# Designing a minibinder around a loop methionine

One methionine stood out on this target, a YCII-related domain-containing protein from Microbacteriaceae. It sat in a long loop, and the third helix of a 68-residue starting minibinder gathered its side chains around it.

Target sequence: MLRATIRLVETVELEASGASLEEVHAQLEANRPEGFDLVKAPVKMGKTGGVITAAGTYQRRDQTQVVEAATMPELNAKVPDGWQMLHVQTIP

Starting binder: SEREREIIIEALEEIFEEATGTFDKEAAKMYAEMFKNLMGKNIDLFDEEDKSYLSRMAKIMIDFINLL

In silico complex, binder last:
């Protein structure tokens, strides 16, 4: 018997800017959608003027399910479109 | 040349984005080392405004790495 944890794939991209890295990170957290984690936030800096900008990428983390099947092909068939398999384990 | 300067600054900006966009401390350190090496190799291309700009980028990268 095989068991997999599957997760809904959903991505949001939001921009933040400020005069310091601290301000930018505070905005990224304040704007984080419920159920998402910030996974990437590359920073760009203006040549003058002291403004920095981050392109935050957030991915949904609160939508998971467990699926089970006897074989790998049957297990894969239970993964709906838009979901990804995180790991697979053998169970008795 | 001016073209060389522009290309190198754009490459440094790309490295900066990679360094600050990863949450892997070892990867960020690797990008910061790449930044330092490329900047030092081409230091004669940069005017004072460029050097000020690149120094601020370097400080931000180091501060980010220390938060990881």
């Amino acid at each position: 018997m095989l068991r997999a944890t599957i997760r809904l794939v959903e991505t949001v991209e939001l921009e933040a800017s400020g005069a310091s890295l601290e301000e930018v990170h505070a905005q990224l957290e304040a704007n984080r959608p419920e159920g998402f984690d910030l996974v990437k936030a590359p920073v760009k800096m203006g040549k003058t003027g002291g403004v920095i900008t981050a392109a935050g990428t957030y991915q949904r983390r609160d939508q998971t399910q467990v699926v089970e099947a006897a074989t790998m092909p049957e297990l894969n068939a239970k993964v709906p479109d838009g979901w990804q398999m995180l790991h697979v384990q053998t169970i008795p | 040349s001016e073209r060389e300067r522009e290309i190198i600054i754009e490459a440094l900006e790309e490295i900066f984005e990679e360094a600050t966009g990863t949450f892997d401390k070892e990867a960020a350190k690797m990008y910061a080392e790449m930044f330092k090496n490329l900047m030092g190799k081409n230091i004669d291309l940069f005017d004072e405004e460029d050097k000020s700009y690149l120094s601020r980028m370097a400080k931000i990268m180091i501060d980010f790495i220390n938060l990881l």

That methionine was target M45. The binder's first helix lay against target V43 and K44 in the same loop, a binder loop met the target strand at L38 to K40, and the end of the third helix reached L21 and H25 on a target helix.

All structures and changes in binding described here were predicted, and none was measured. Each mutant was made from the best design at that point, called the parent.

## 1. T20W and E49Q

Binder T20, in the first helix, rested on target V43 and hydrogen-bonded to its backbone, while E49, in the third, grazed target T48. The double mutant came out behind in the prediction and could not be placed reliably on the target. Trading a small hydroxyl-bearing side chain for a bulky ring was a plausible cause, though neither mutation was tested alone.

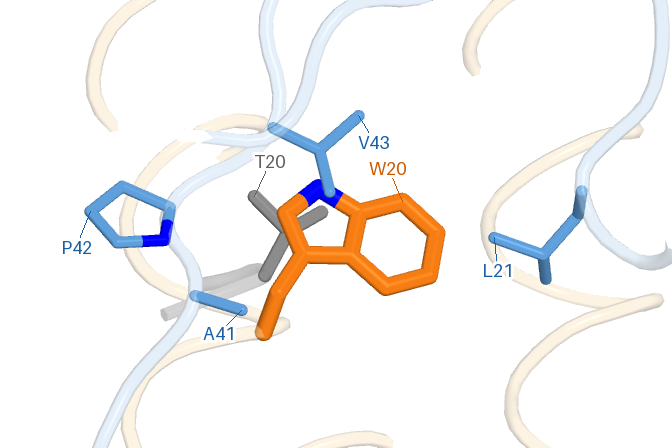
T20W, with the old side chain in gray, the new one in orange, and target L21, A41, P42 and V43 in blue. Each close-up shows one of several predicted models, with close polar atoms joined by dashes; the discussion ignores those that don't recur across predictions.

## 2. F16V

In the first helix, F16 lay against target V43 and K44. Valine was predicted to be tolerated, with no real gain, and was not kept. It only brushed V43, while binder I60 picked up target I52. The full aromatic ring seemed dispensable.

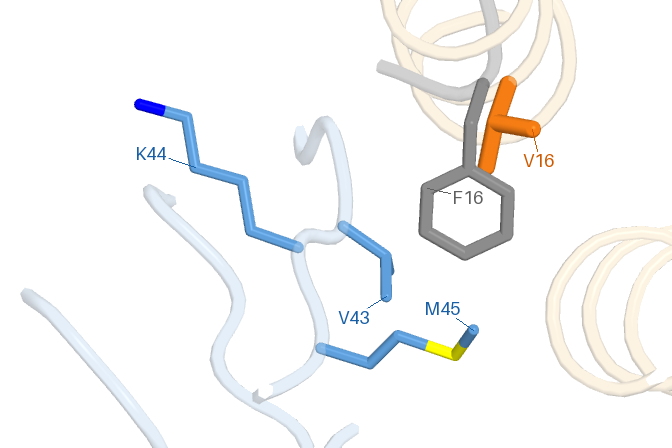
F16V beside target V43, K44 and M45.

## 3. E17Q and L67M

E17, in the first helix, formed a salt bridge with target K44, and L67, near the end of the third, scarcely reached target L21. The modelled interface improved, and this mutant became the parent.

Q17 gave up the salt bridge but still leaned on K44, while M67 settled against target L21 and H25. That histidine also gained contact with binder F23 and lost it with binder F64. Methionine's longer reach may have helped, but the credit belonged to the pair.

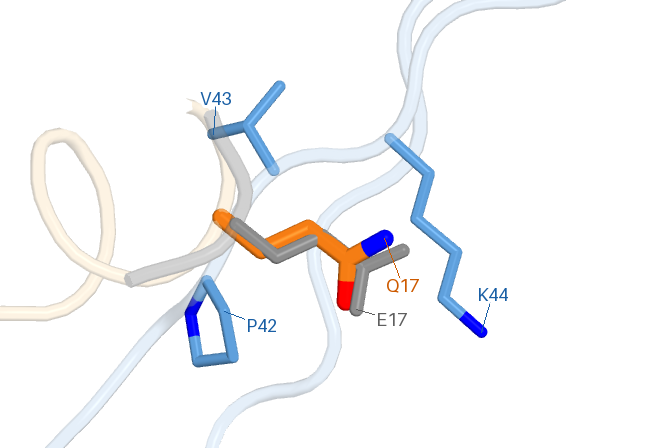
E17Q beside target P42, V43 and K44.

## 4. F23N and Y53R

From its binder loop, F23 covered target H25, L38, V39 and K40. Y53, in the third helix, lay on target M45 and K47. Together the mutations were predicted to be severely damaging, and no dependable binding geometry emerged. Both removed aromatic packing surface, and arginine may also have been repelled by K47.

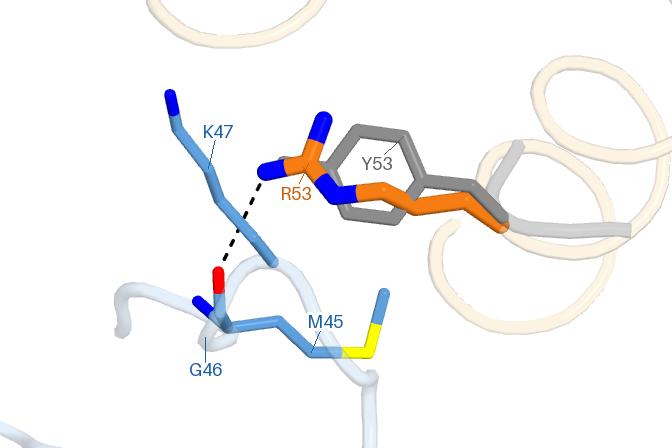
Y53R beside target M45, G46 and K47.

## 5. T20D

This mutation replaced only the threonine that bonded to the backbone of target V43. Predicted binding fell sharply, leaving the binder's position uncertain. Charged aspartate cannot donate a hydrogen bond as threonine does, and it was probably costly to bury beside a valine.

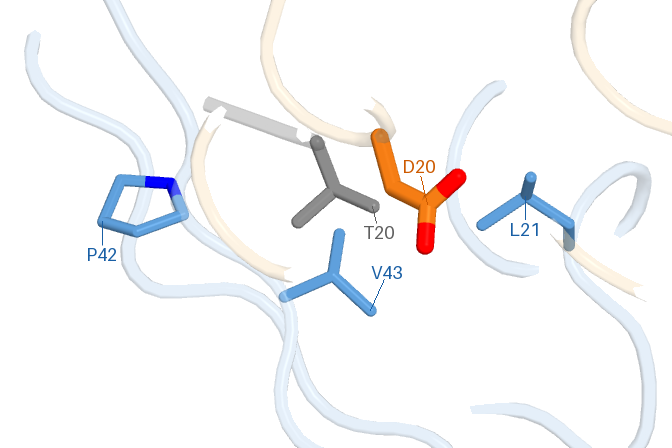
T20D beside target L21, P42 and V43.

## 6. R56N

In the third helix, R56 ran along target M45 and hydrogen-bonded to the backbone of target K47. With asparagine, the mutant came out far behind in the prediction and lacked a convincing bound structure. The shorter side chain likely could not both cover the methionine and reach that backbone.

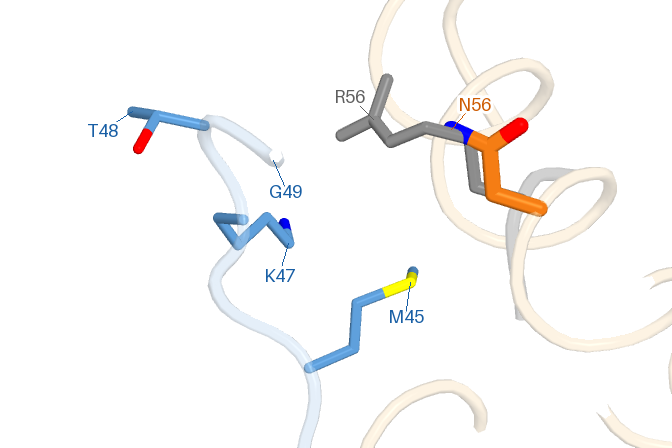
R56N beside target M45, K47, T48 and G49.

## 7. F23L and M57L

Binder F23 spanned target H25 and the L38 to K40 strand, while M57, in the third helix, touched target M45. The two leucines were predicted to diminish binding. L57 still met M45, but L23 held only L38 and V39. That smaller footprint suggested position 23 as the cause, without clearing position 57.

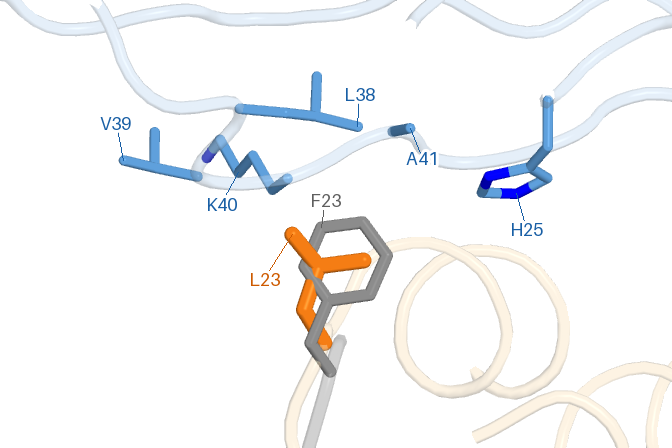
F23L beside target H25 and L38 to A41.

## 8. Q17S

The parent's Q17 leaned on target K44. With serine there, the modelled interface deteriorated. S17 left K44 and merely skimmed target P42 and V43, while target H25 switched from binder F23 to F64. Serine was presumably too short to lie along the lysine as glutamate and glutamine had.

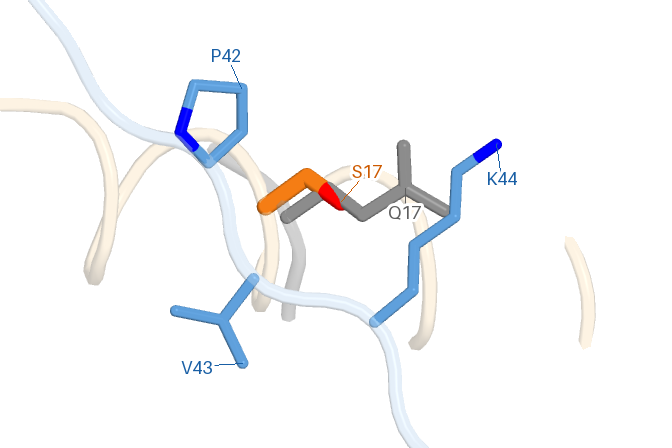
Q17S beside target P42, V43 and K44.

## 9. G21S and F23R

Binder G21, at the end of the first helix, shared a backbone-to-backbone hydrogen bond with target A41, close to where F23 met the target strand and H25. The pair was predicted to diminish binding greatly, and the complex could not be modelled with confidence. Serine may have crowded a close backbone approach, or charged arginine may have been a poor match for target L38 and V39.

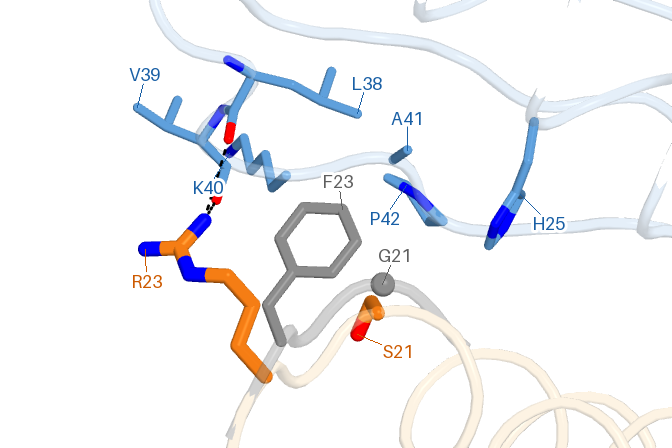
F23R and G21S beside target H25 and L38 to P42.

## 10. F23H and R56Q

These mutations altered both the ring on the target strand and the arginine on target M45 and K47. The prediction put the mutant far behind its parent, with no trustworthy placement. Histidine is smaller and more polar than phenylalanine, and glutamine is shorter than arginine, so either could have been responsible.

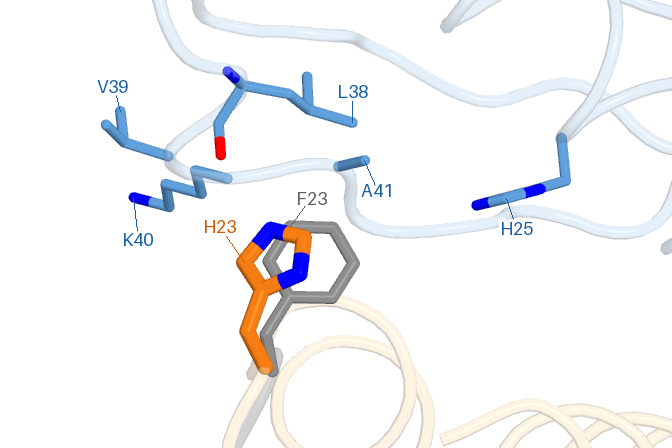
F23H beside target H25 and L38 to A41.

## 11. M57Y

Binder M57 sat against target M45, one methionine on another. Tyrosine was predicted to be highly damaging, and its contacts could not be established. Since leucine had preserved this contact, a large, rigid ring probably did not fit the space.

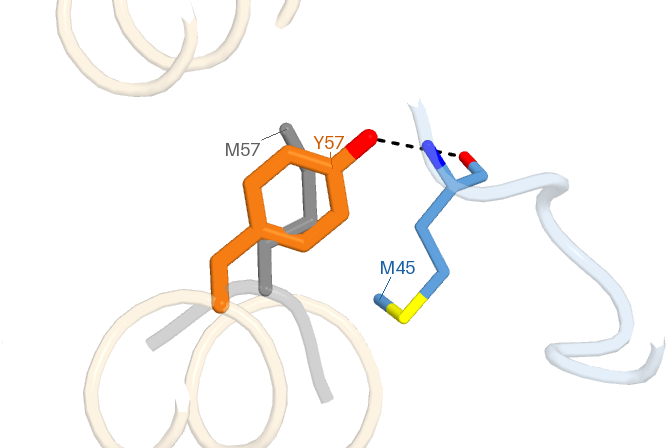
M57Y beside target M45.

## 12. F64I

In the parent's third helix, F64 rested on target L21. Isoleucine came out about level in the prediction and was not carried forward. It kept the L21 contact, although binder F23 lost touch with target H25. This position apparently had no particular need for a ring.

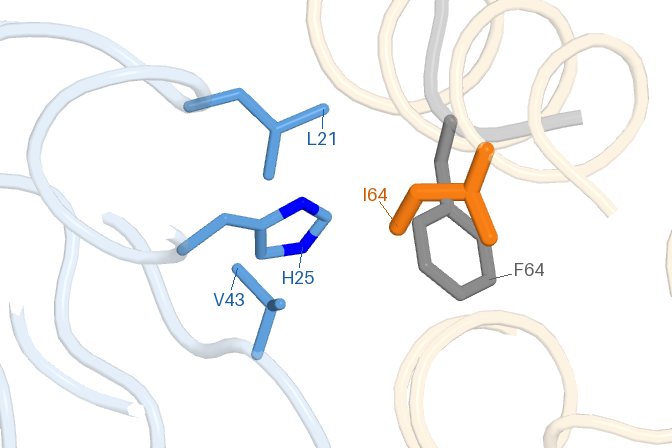
F64I beside target L21, H25 and V43.

## 13. T20I and Y53T

T20 supplied the hydrogen bond to target V43, and Y53 covered target M45 and K47. The modelled interface deteriorated badly, with no reliable arrangement of the two chains. Isoleucine kept threonine's branching but lacked its hydroxyl, while threonine offered much less surface than tyrosine. Either loss could have mattered.

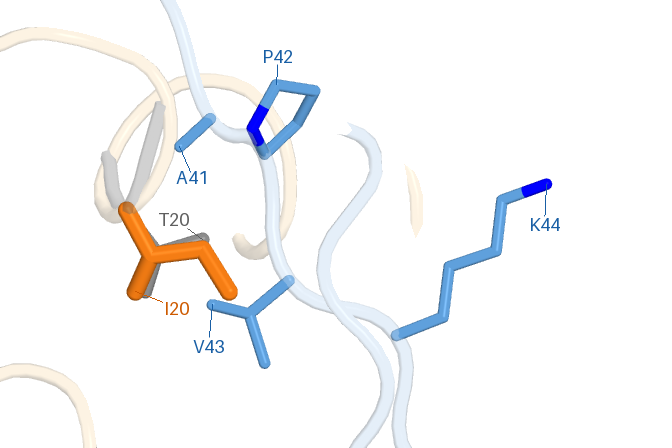
T20I, laid onto the parent's pose, beside target A41 to K44.

## 14. E13L and I60R

E13, in the first helix, made only glancing contact with target K47, whereas I60, in the third, nestled against target M45 and I52. This combination was predicted to weaken binding severely and gave no credible docked structure. A long, charged side chain in a hydrophobic spot was the likelier culprit, though it was not tested separately.

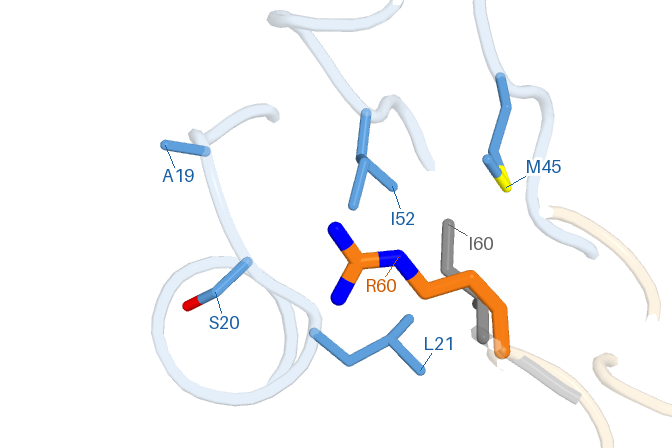
I60R beside target residues including L21, M45 and I52.

## 15. T20M and I60M

Methionine replaced both the threonine on target V43 and the isoleucine on target M45 and I52. The mutant came out behind in the prediction.

M60 kept both partners, and M20 touched target L21 and V43 but made no hydrogen bond. Binder M67 also lost L21, and target H25 passed from binder F23 to F64. The added hydrophobic contact may have failed to repay the lost bond, although the two mutations could not be disentangled.

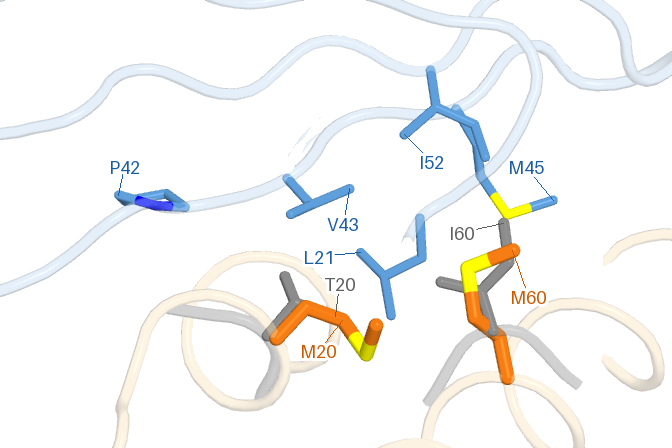
T20M and I60M beside target L21, P42, V43, M45 and I52.

## 16. R56W and M67Q

R56 engaged target M45 and the K47 backbone, while M67 lay across target L21 and H25. Predicted binding dropped steeply, and the mode of binding was left unresolved. Tryptophan probably could not mimic arginine's flexible reach, and glutamine may have been too polar for the contact with L21.

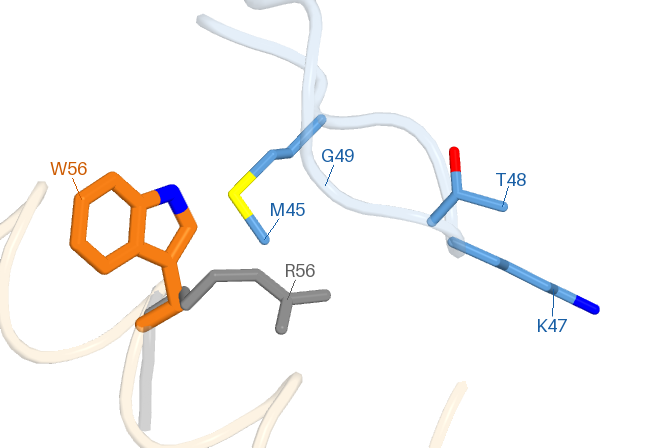
R56W, laid onto the parent's pose, beside target M45, K47, T48 and G49.

## 17. F23Y

This mutation added just a hydroxyl to the ring that touched target H25, L38, V39 and K40. It was predicted to be very damaging, and the binder had no well-defined place on the target. The ring's tip may have sat too snugly to accept an extra polar group.

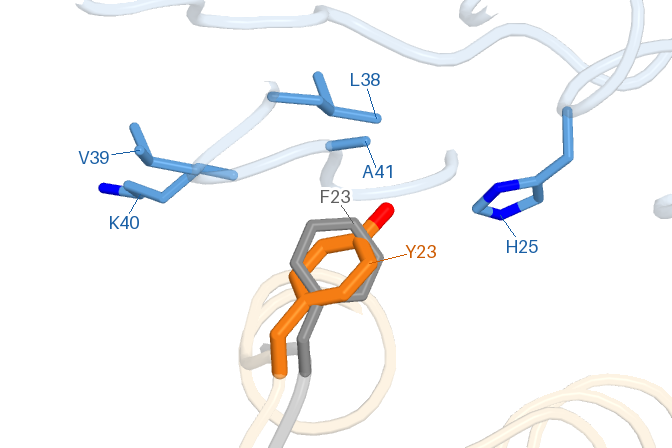
F23Y beside target H25 and L38 to A41.

## 18. F64K

Lysine replaced the third-helix phenylalanine that rested on target L21. The mutation was predicted to boost binding strongly, and the mutant became the parent.

K64 lay against both target L21 and H25, while binder Y53 gained target G46 and binder I60 gained L21. Lysine's flexible hydrocarbon stem may have provided packing while its charged tip stayed in water. Removing the ring was probably not enough, since isoleucine had made little difference, and the new contacts only partly explained so large a gain.

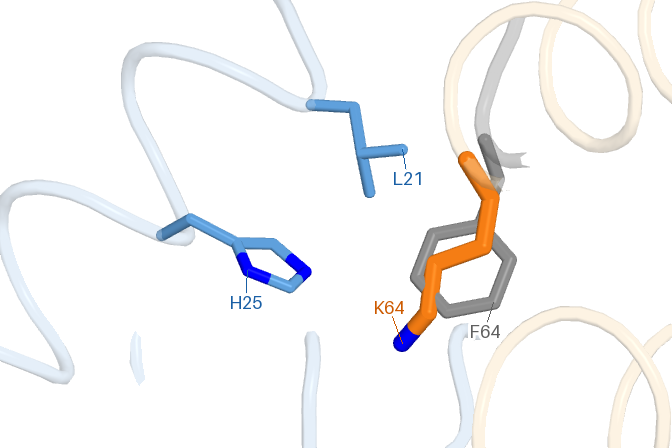
F64K beside target L21 and H25.

## The resulting design

The best design was mutant 18, which carried E17Q, F64K and L67M and came out far ahead of the starting binder in the prediction, with a confidently modelled interface.

Final binder: SEREREIIIEALEEIFQEATGTFDKEAAKMYAEMFKNLMGKNIDLFDEEDKSYLSRMAKIMIDKINML

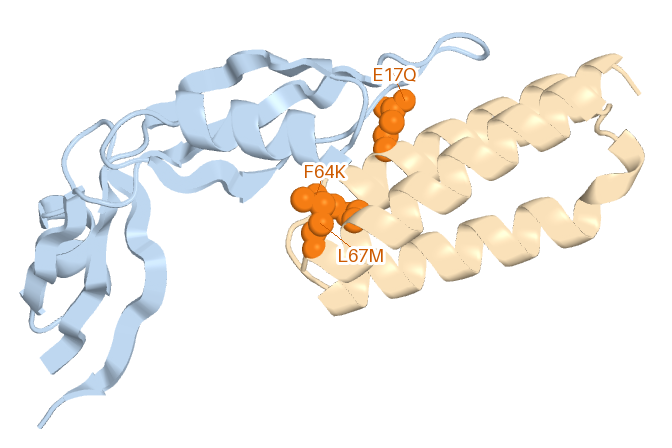
The final complex, with the target in pale blue, the binder in pale orange, and the side chains changed by E17Q, F64K and L67M as orange spheres.

## What this target wanted from a binder

The predictions favored phenylalanine at binder position 23, against the target strand and H25, and threonine at 20, hydrogen-bonded to the backbone of target V43. Neighboring binder G21 added a backbone bond to target A41. Around target M45, they favored arginine at 56, long enough to reach the K47 backbone, and flexible methionine at 57. Aromatic Y53 and hydrophobic I60 also looked worth keeping in the binder, though they, like G21, were changed only in double mutants.

Facing target L21 and H25, the preference was for long, flexible side chains: lysine at binder position 64 and, less certainly, methionine at 67. Position 17 did better with enough length to lie along target K44, apparently without needing a salt bridge, while position 16 tolerated a smaller hydrophobic residue.

The clearest things to avoid, by prediction, were a negative charge at 20, an added hydroxyl at 23, a short side chain at 56 and a bulky ring at 57.